Student: The target is a bacterial DinB-like domain-containing protein: MTGTPPAVTVSLLTQMLREAFDGPPGPWTYFTDTSPGTGVFGTISGLSAADASHKGGPGHTTIAGHVHHLTSSVALSIRGLRGESTSRDRSRSWTVSAVDDAAWAALRARLRDEYERLLVAVETHAVWDEDALGVAIGAITHTAYHLGAIRQRLPAHRAGAPNR

The starting minibinder is: GEIEEEYIEDFRPYFKALRSILKKFPNNEAVKRVVKFAIDLKGEEAGYNLEIGSDLPNFLLKLLDYFKEELGI

Computed backbone of the complex, before any changes:
């Protein structure tokens, strides 16, 4: 596989990553709903630790659990982009369920830190082969999936939120 | 059984993300393989989540199949 992809491709990947996490910068979207703040951070904005710890939807996972899992997956994506050997079973990071206020704040901060590091990693990655492209596309789509899972577990008063 | 429309609506951003990538790189076989691989990895995660009794009922597997069919991959 050849080396550097066109600059347009890298810009597209970073635009989609930013939309997945921060939401669209304006009324046009690649895949989120049209309202501002429909990315992961906007969707979890204003949720209490109790909201994040509430079991909704099928199974036993919580919004906090999905945020922790997503954080772990982003960290693995950064390592994967660097060519480091990573675990194929990204779902093993399901050990978080209920959180207090401090833990919830820490989880959100950790996710933002890892997301920003992933953006830098994508923006500065020199050799774009199929594996690197797969990591970046995987991170975008994996985040969009967990956005859906988080939305499924939002408390009833948030069920009509901008993203829905 | 069929996938509940409520679940499809919740995962609309996921479907649209996959579709947007495919549309931006039309007729690109490498991109098609990468998108299919991303979906297949999610299916592997579903198998693991079933093993641990987690939040991943059969609807995820059916949802992934539905999306692959709708995307033509």
């Amino acid at each position: 596989m050849t080396g550097t992809p066109p600059a347009v491709t890298v810009s597209l990947l970073t635009q989609m990553l930013r939309e997945a996490f921060d939401g669209p910068p304006g009324p046009w979207t690649y895949f989120t709903d049209t309202s501002p703040g429909t990315g992961v951070f906007g969707t979890i904005s204003g949720l209490s630790a109790a909201d994040a710890s509430h079991k909704g939807g099928p199974g036993h996972t919580t919004i906090a659990g999905h945020v922790h899992h997503l954080t772990s997956s982003v960290a693995l994506s950064i390592r994967g982009l660097r060519g480091e050997s990573t675990s194929r079973d990204r779902s093993r990071s399901w050990t978080v369920s209920a959180v207090d206020d401090a833990a919830w704040a820490a989880l959100r901060a950790r996710l933002r830190d890892e997301y920003e590091r992933l953006l830098v990693a994508v923006e500065t990655h020199a050799v774009w082969d199929e594996d690197a492209l797969g990591v970046a596309i995987g991170a975008i789509t994996h985040t969009a999936y967990h956005l859906g899972a988080i939305r499924q577990r939002l408390p009833a008063h948030r069920a009509g939120a901008p993203n829905r | 059984g069929e996938i509940e429309e409520e679940y499809i609506e919740d995962f609309r951003p996921y479907f649209k993300a996959l579709r947007s990538i495919l549309k931006k790189f039309p007729n690109n076989e490498a991109v098609k393989r990468v998108v299919k691989f991303a979906i297949d990895l999610k299916g592997e995660e579903a198998g693991y989540n079933l093993e641990i009794g987690s939040d991943l009922p059969n609807f995820l597997l059916k949802l992934l199949d539905y999306f692959k069919e709708e995307l033509g991959i």

Tutor: All structures here, and whether each change helps or hurts binding, are computed predictions that no measurement has confirmed.

Student: What does Asn49→Glu do? In the binder's second helix, Asn49 only grazes the target's Trp94.

Tutor: It outperforms the start in silico and becomes the incumbent. Glu49 rests against Trp94, probably because its longer side chain reaches the broad indole ring more easily.

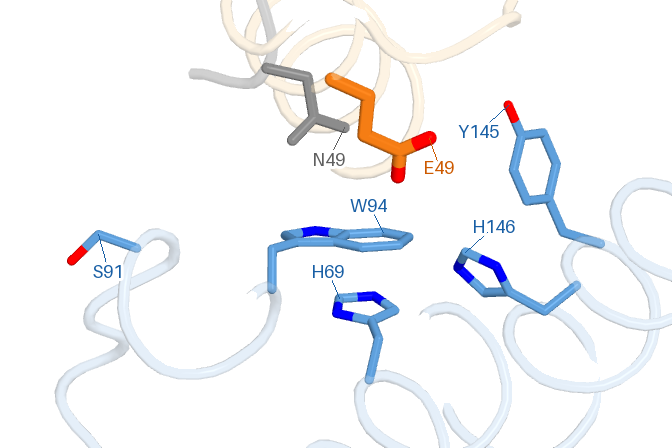
Asn49→Glu near the target's Trp94 and Tyr145, with the old side chain gray, the new one orange and target residues blue. The close-ups each come from a single predicted structure, whose polar contacts are dashed; some don't hold up in repeat predictions, and the text doesn't count them.

Student: What about Phe11→Tyr with Arg33→Glu? Phe11, in the first helix, touches the target's Tyr145, Gly148 and Ala149; Arg33, in the second, forms a salt bridge with the target's Glu130.

Tutor: The pair underperforms the incumbent in silico. Tyr11 adds the target's Gln152 to its neighbors, but Glu33 has no lasting partner. Replacing an opposite charge with a like one near Glu130 plausibly hurts, though either mutation could be responsible.

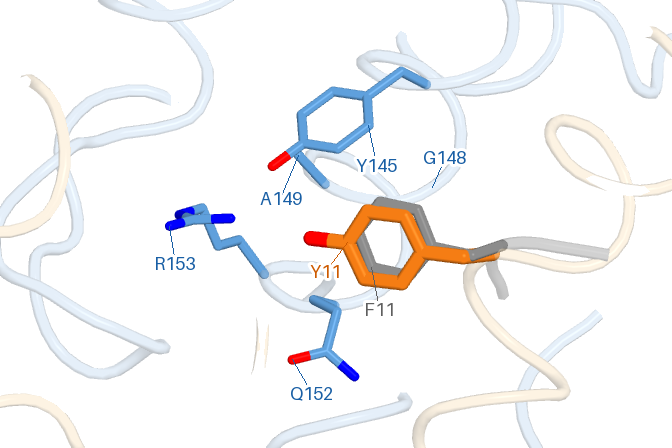
Phe11→Tyr beside the target's Tyr145, Gly148, Ala149 and Gln152.

Student: And Lys16→Phe with Leu56→Trp? Lys16, in the first helix, leans on the target's Phe31, while the loop residue Leu56 brushes the target's Tyr145.

Tutor: In silico, this design underperforms. Phe16 still meets Phe31, and Trp56 only skims the target. The binder's Glu6 loses its backbone hydrogen bond to the target's Gln152, and the binder's Glu45 its salt bridge to the target's Arg88. The added rings seem to offer little in return.

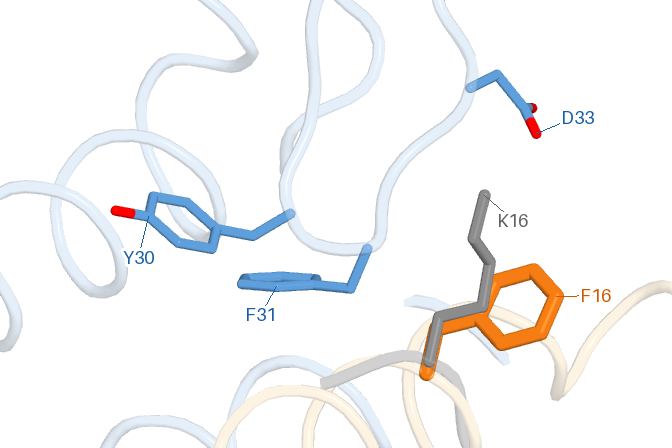
Lys16→Phe near the target's Tyr30, Phe31 and Asp33.

Student: How do Tyr7→Gln and Val34→Phe fare? Tyr7, in the first helix, contacts the target's Gln152; Val34, in the second, sits against the target's Gly134 and Ile137.

Tutor: They underperform heavily in silico, and the binder cannot be placed reliably. Phenylalanine may be too bulky where valine lay close to the target helix, but losing the tyrosine could matter too.

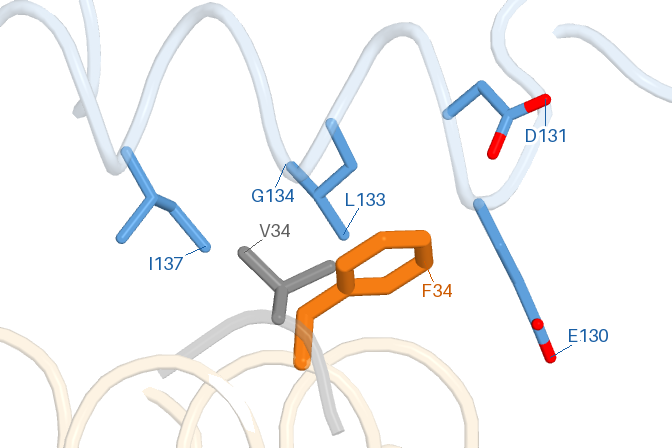
Val34→Phe by the target's Leu133, Gly134 and Ile137.

Student: What of Gly53→Ile with Asp55→Gln, both in a binder loop? Gly53 hydrogen-bonds backbone to backbone with the target's His60, and Asp55 pairs with the target's Arg153.

Tutor: This design underperforms by a wide margin in silico, with no trustworthy binding arrangement. Isoleucine restricts backbone shapes that glycine allows, and glutamine lacks the charge for a salt bridge, so either might unsettle the loop's grip.

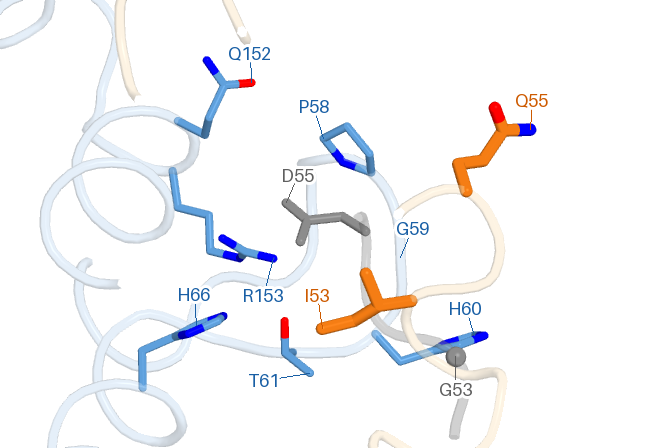
Gly53→Ile and Asp55→Gln laid onto the earlier design's pose, near the target's His60 and Arg153.

Student: And Asn28→Phe? Asn28 lies in the loop between the binder's first two helices, without a stable target contact.

Tutor: It greatly underperforms in silico. Phe28 reaches the target's Ile137, but the binder moves, and its Glu6 and Asp10 lose hydrogen bonds to the target's Gln152. Asparagine often supports turns, so the loop's shape may depend on it.

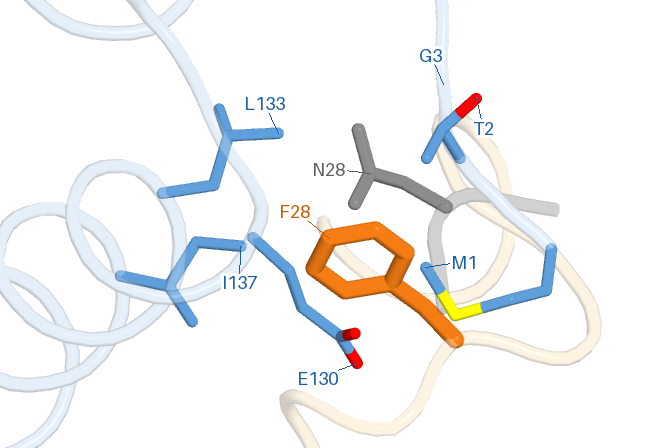
Asn28→Phe near the target's Leu133 and Ile137, with the old binder laid onto the new pose.

Student: What happens with Phe11→Tyr and Lys24→Arg? Phe11 lies against the target's Tyr145, Gly148 and Ala149, and Lys24, also in the first helix, against the target's Leu12.

Tutor: Together they underperform in silico. Arg24 keeps the Leu12 contact. Tyr11 hydrogen-bonds to the target's Gln152, while the binder's Glu6 and Asp10 lose their bonds to it. The hydroxyl may disturb that network, although neither design with Tyr11 isolates it.

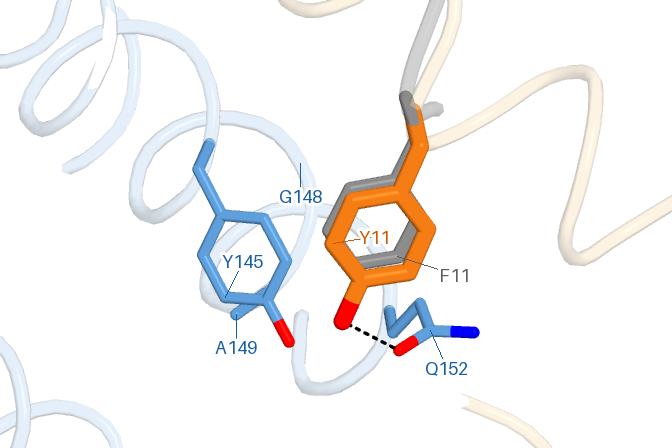
Phe11→Tyr with the target's Tyr145, Gly148, Ala149 and Gln152.

Student: How about Pro13→Leu with Lys16→Arg, both in the first helix? Pro13 lightly touches the target's Phe31, Ala144 and Arg151, and Lys16 rests on that Phe31.

Tutor: This design outperforms in silico and takes over as incumbent. Leu13 nestles among the target's Thr32, Ala144, Leu147, Gly148 and Arg151, while Arg16 stays on Phe31. The binder resettles, bringing its Glu6, Tyr7 and Asp10 against the target's Pro58. Leucine likely fills the hollow better and suits a helix better than proline, but the credit belongs to the pair.

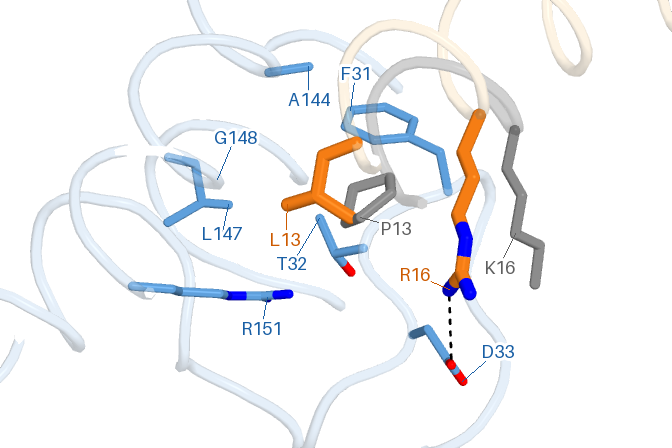
Pro13→Leu and Lys16→Arg among the target's Phe31, Thr32, Ala144, Leu147 and Arg151.

Student: What about Asn28→Phe with Leu41→Glu? Neither the loop's Asn28 nor the second helix's Leu41 has a steady hold on the target.

Tutor: The combination underperforms severely in silico. Neither new residue engages the target, and the binder shifts, pulling its Asp10 off the target's Pro58. Phe28 was already costly alone, so the share due to Glu41 is unclear.

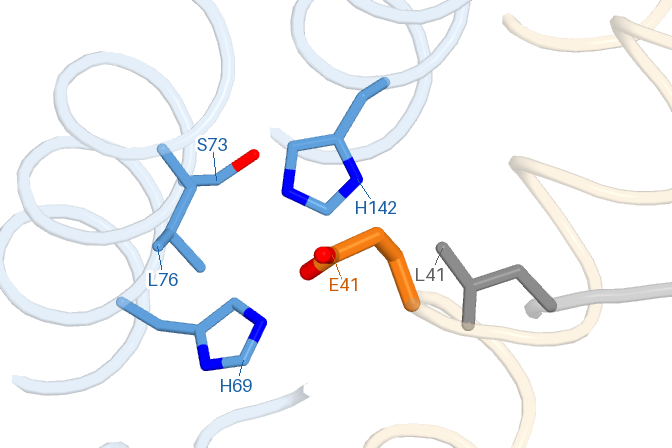
Leu41→Glu near the target's His69, Leu76 and His142, with the old binder laid onto the new pose.

Student: And Glu6→Asp with Phe25→Leu? Glu6, in the first helix, touches the target's Pro58 and makes a backbone hydrogen bond to Gln152. Phe25, in the following loop, covers the target's Thr9 and Leu12.

Tutor: In silico, they underperform the incumbent. Asp6 keeps Pro58 but loses the hydrogen bond, and Leu25 just grazes the target's Thr9 and Ile137. Both replacements are smaller, and either may fit too loosely.

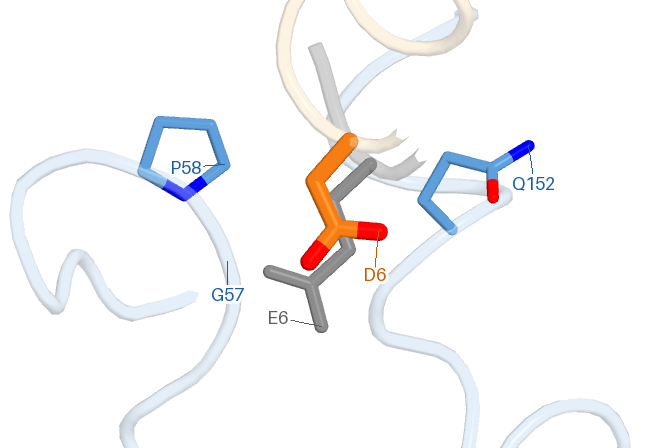
Glu6→Asp near the target's Pro58 and Gln152.

Student: What do Asp10→Gln and Asn28→Phe give? Asp10, in the first helix, touches the target's Pro58 and Ala149, hydrogen-bonds to Gln152 and forms a salt bridge with Arg153. Asn28 has no regular partner.

Tutor: They underperform sharply in silico. The binder moves, and Gln10 lies against the target's Tyr145, Gly148 and Ala149 without either polar link. Phe28 finds no partner, yet could account for the drop by itself.

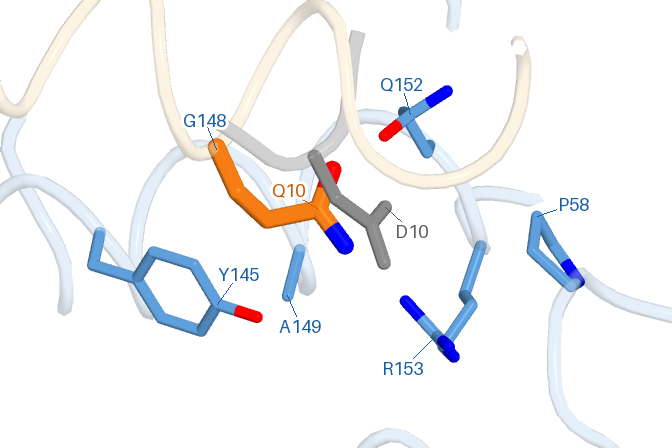
Asp10→Gln near the target's Pro58, Tyr145, Gln152 and Arg153.

Student: How do Ser20→Ala and Asn27→Gly compare? Ser20, in the first helix, hydrogen-bonds to the backbone of the target's Tyr30; the loop's Asn27 makes no consistent target contact.

Tutor: They roughly match the incumbent in silico and are not kept. Ala20 sits against the target's Tyr30 and Phe31, and Gly27 remains unengaged. Nonpolar contact may make up for the lost hydrogen bond.

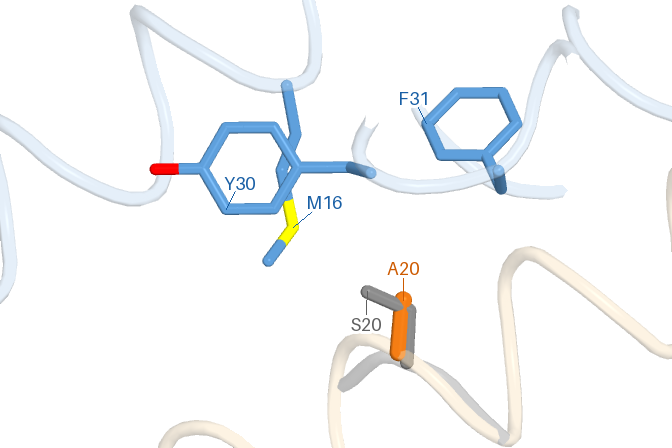
Ser20→Ala beside the target's Met16, Tyr30 and Phe31.

Student: And Ile39→Leu, in the second helix, where Ile39 has no lasting contact with the target?

Tutor: It underperforms in silico. Leu39 is no more engaged, and the binder's Glu45 even gains a salt bridge with the target's Arg88. The contacts do not explain this result.

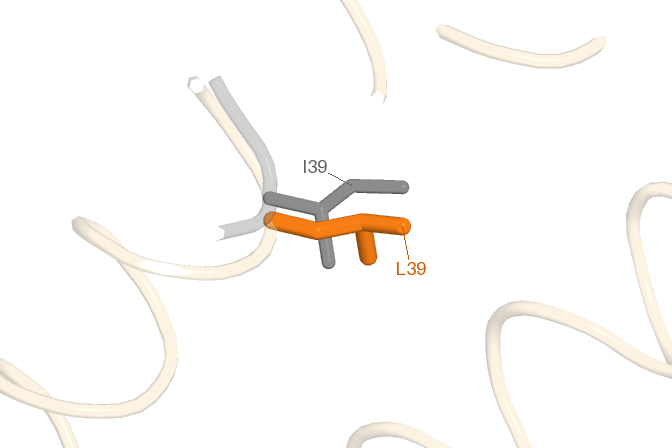
Ile39→Leu, with no target residue close enough to be drawn.

Student: What does Asn28→Phe do alone on this incumbent, where Asn28 still has no stable target partner?

Tutor: It underperforms by a large margin in silico. Phe28 makes no steady contact, and the displaced binder loses the contacts of its Asp10 with the target's Pro58 and its Leu18 with the target's Thr141. Every design with Phe28 moves, which suggests this loop helps position the helices.

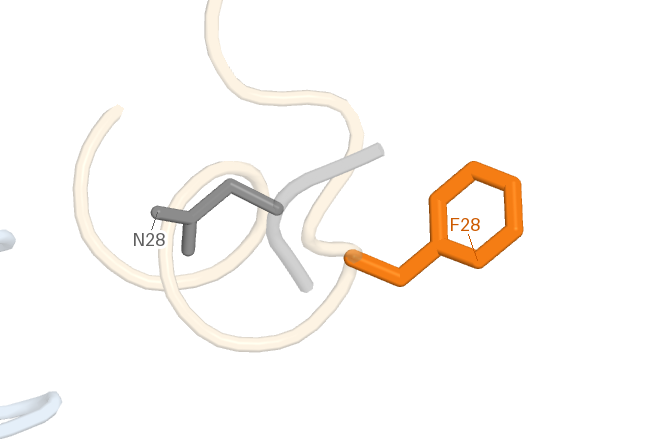
Asn28→Phe, with the old binder laid onto the new pose and no target residue close enough to be drawn.

Student: What about Asp10→Trp? Asp10 contacts the target's Pro58 and Ala149 and has polar links to Gln152 and Arg153.

Tutor: It outperforms in silico, giving a new incumbent. Trp10 fits against the target's Pro58, His66, Tyr145, Ala149 and Arg153, and hydrogen-bonds to the Tyr145 backbone. A large ring with its own hydrogen-bond donor apparently serves this pocket better than a salt bridge does.

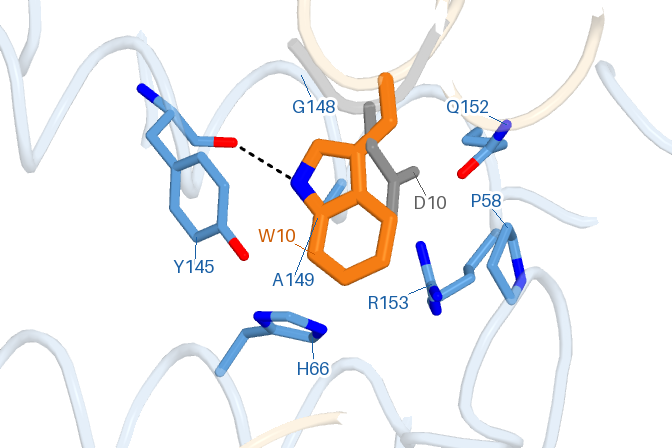
Asp10→Trp among the target's Pro58, His66, Tyr145, Ala149 and Arg153.

Student: And Trp10→Gln, at that position bordered by the target's Pro58, His66, Tyr145, Ala149 and Arg153?

Tutor: Glutamine underperforms tryptophan in silico. It hydrogen-bonds to Tyr145 and touches the target's Gly148 and Ala149, but gives up Pro58, His66 and Arg153. Filling the pocket seems to matter beyond supplying a hydrogen bond.

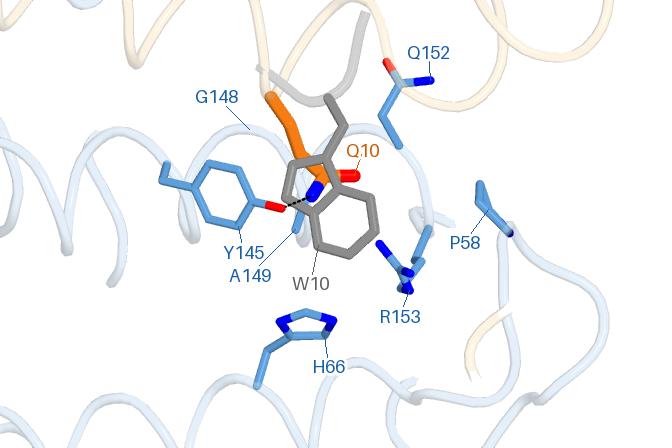
Trp10→Gln near the target's Pro58, His66, Tyr145 and Arg153.

Student: Which design comes out best overall?

Tutor: The one carrying Asn49→Glu, Pro13→Leu, Lys16→Arg and Asp10→Trp. It far outperforms the start in silico, with a confidently predicted interface.

Its sequence is: GEIEEEYIEWFRLYFRALRSILKKFPNNEAVKRVVKFAIDLKGEEAGYELEIGSDLPNFLLKLLDYFKEELGI

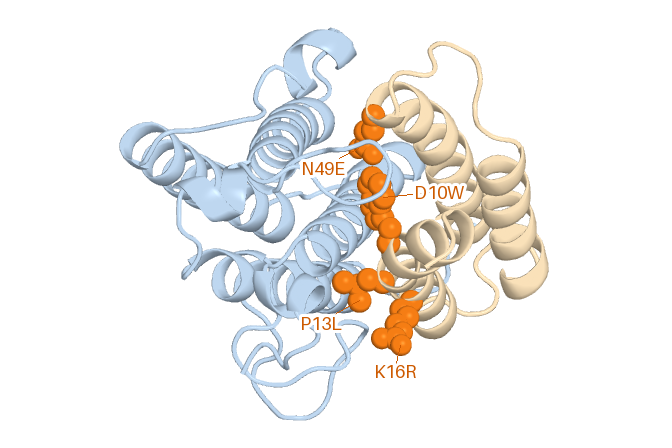
The whole final complex, with the target pale blue, the binder pale orange and the side chains that differ from the start as orange spheres.

Student: So what does this target want from a binder?

Tutor: The predictions favor a first helix with a large aromatic at position 10, between the target's Pro58 and Tyr145. They also favor the pairing of nonpolar Leu13, by the target's Ala144 and Leu147, with Arg16, which lies on the target's Phe31 and finally forms a salt bridge with Asp33. The binder's Phe11, Tyr14, Ile21 and Phe25 extend this largely hydrophobic face, while position 20 appears to accept serine or alanine.

On the second helix, they favor glutamate at 49, reaching the target's Trp94. Evidence from paired mutations only suggests keeping positive Arg33 opposite the target's Glu130, compact Val34, and the loop's Gly53 and Asp55, and avoiding tyrosine at 11. The predictions argue against leucine at 39 and, most clearly, phenylalanine at 28, even though the original residues there make no steady target contact.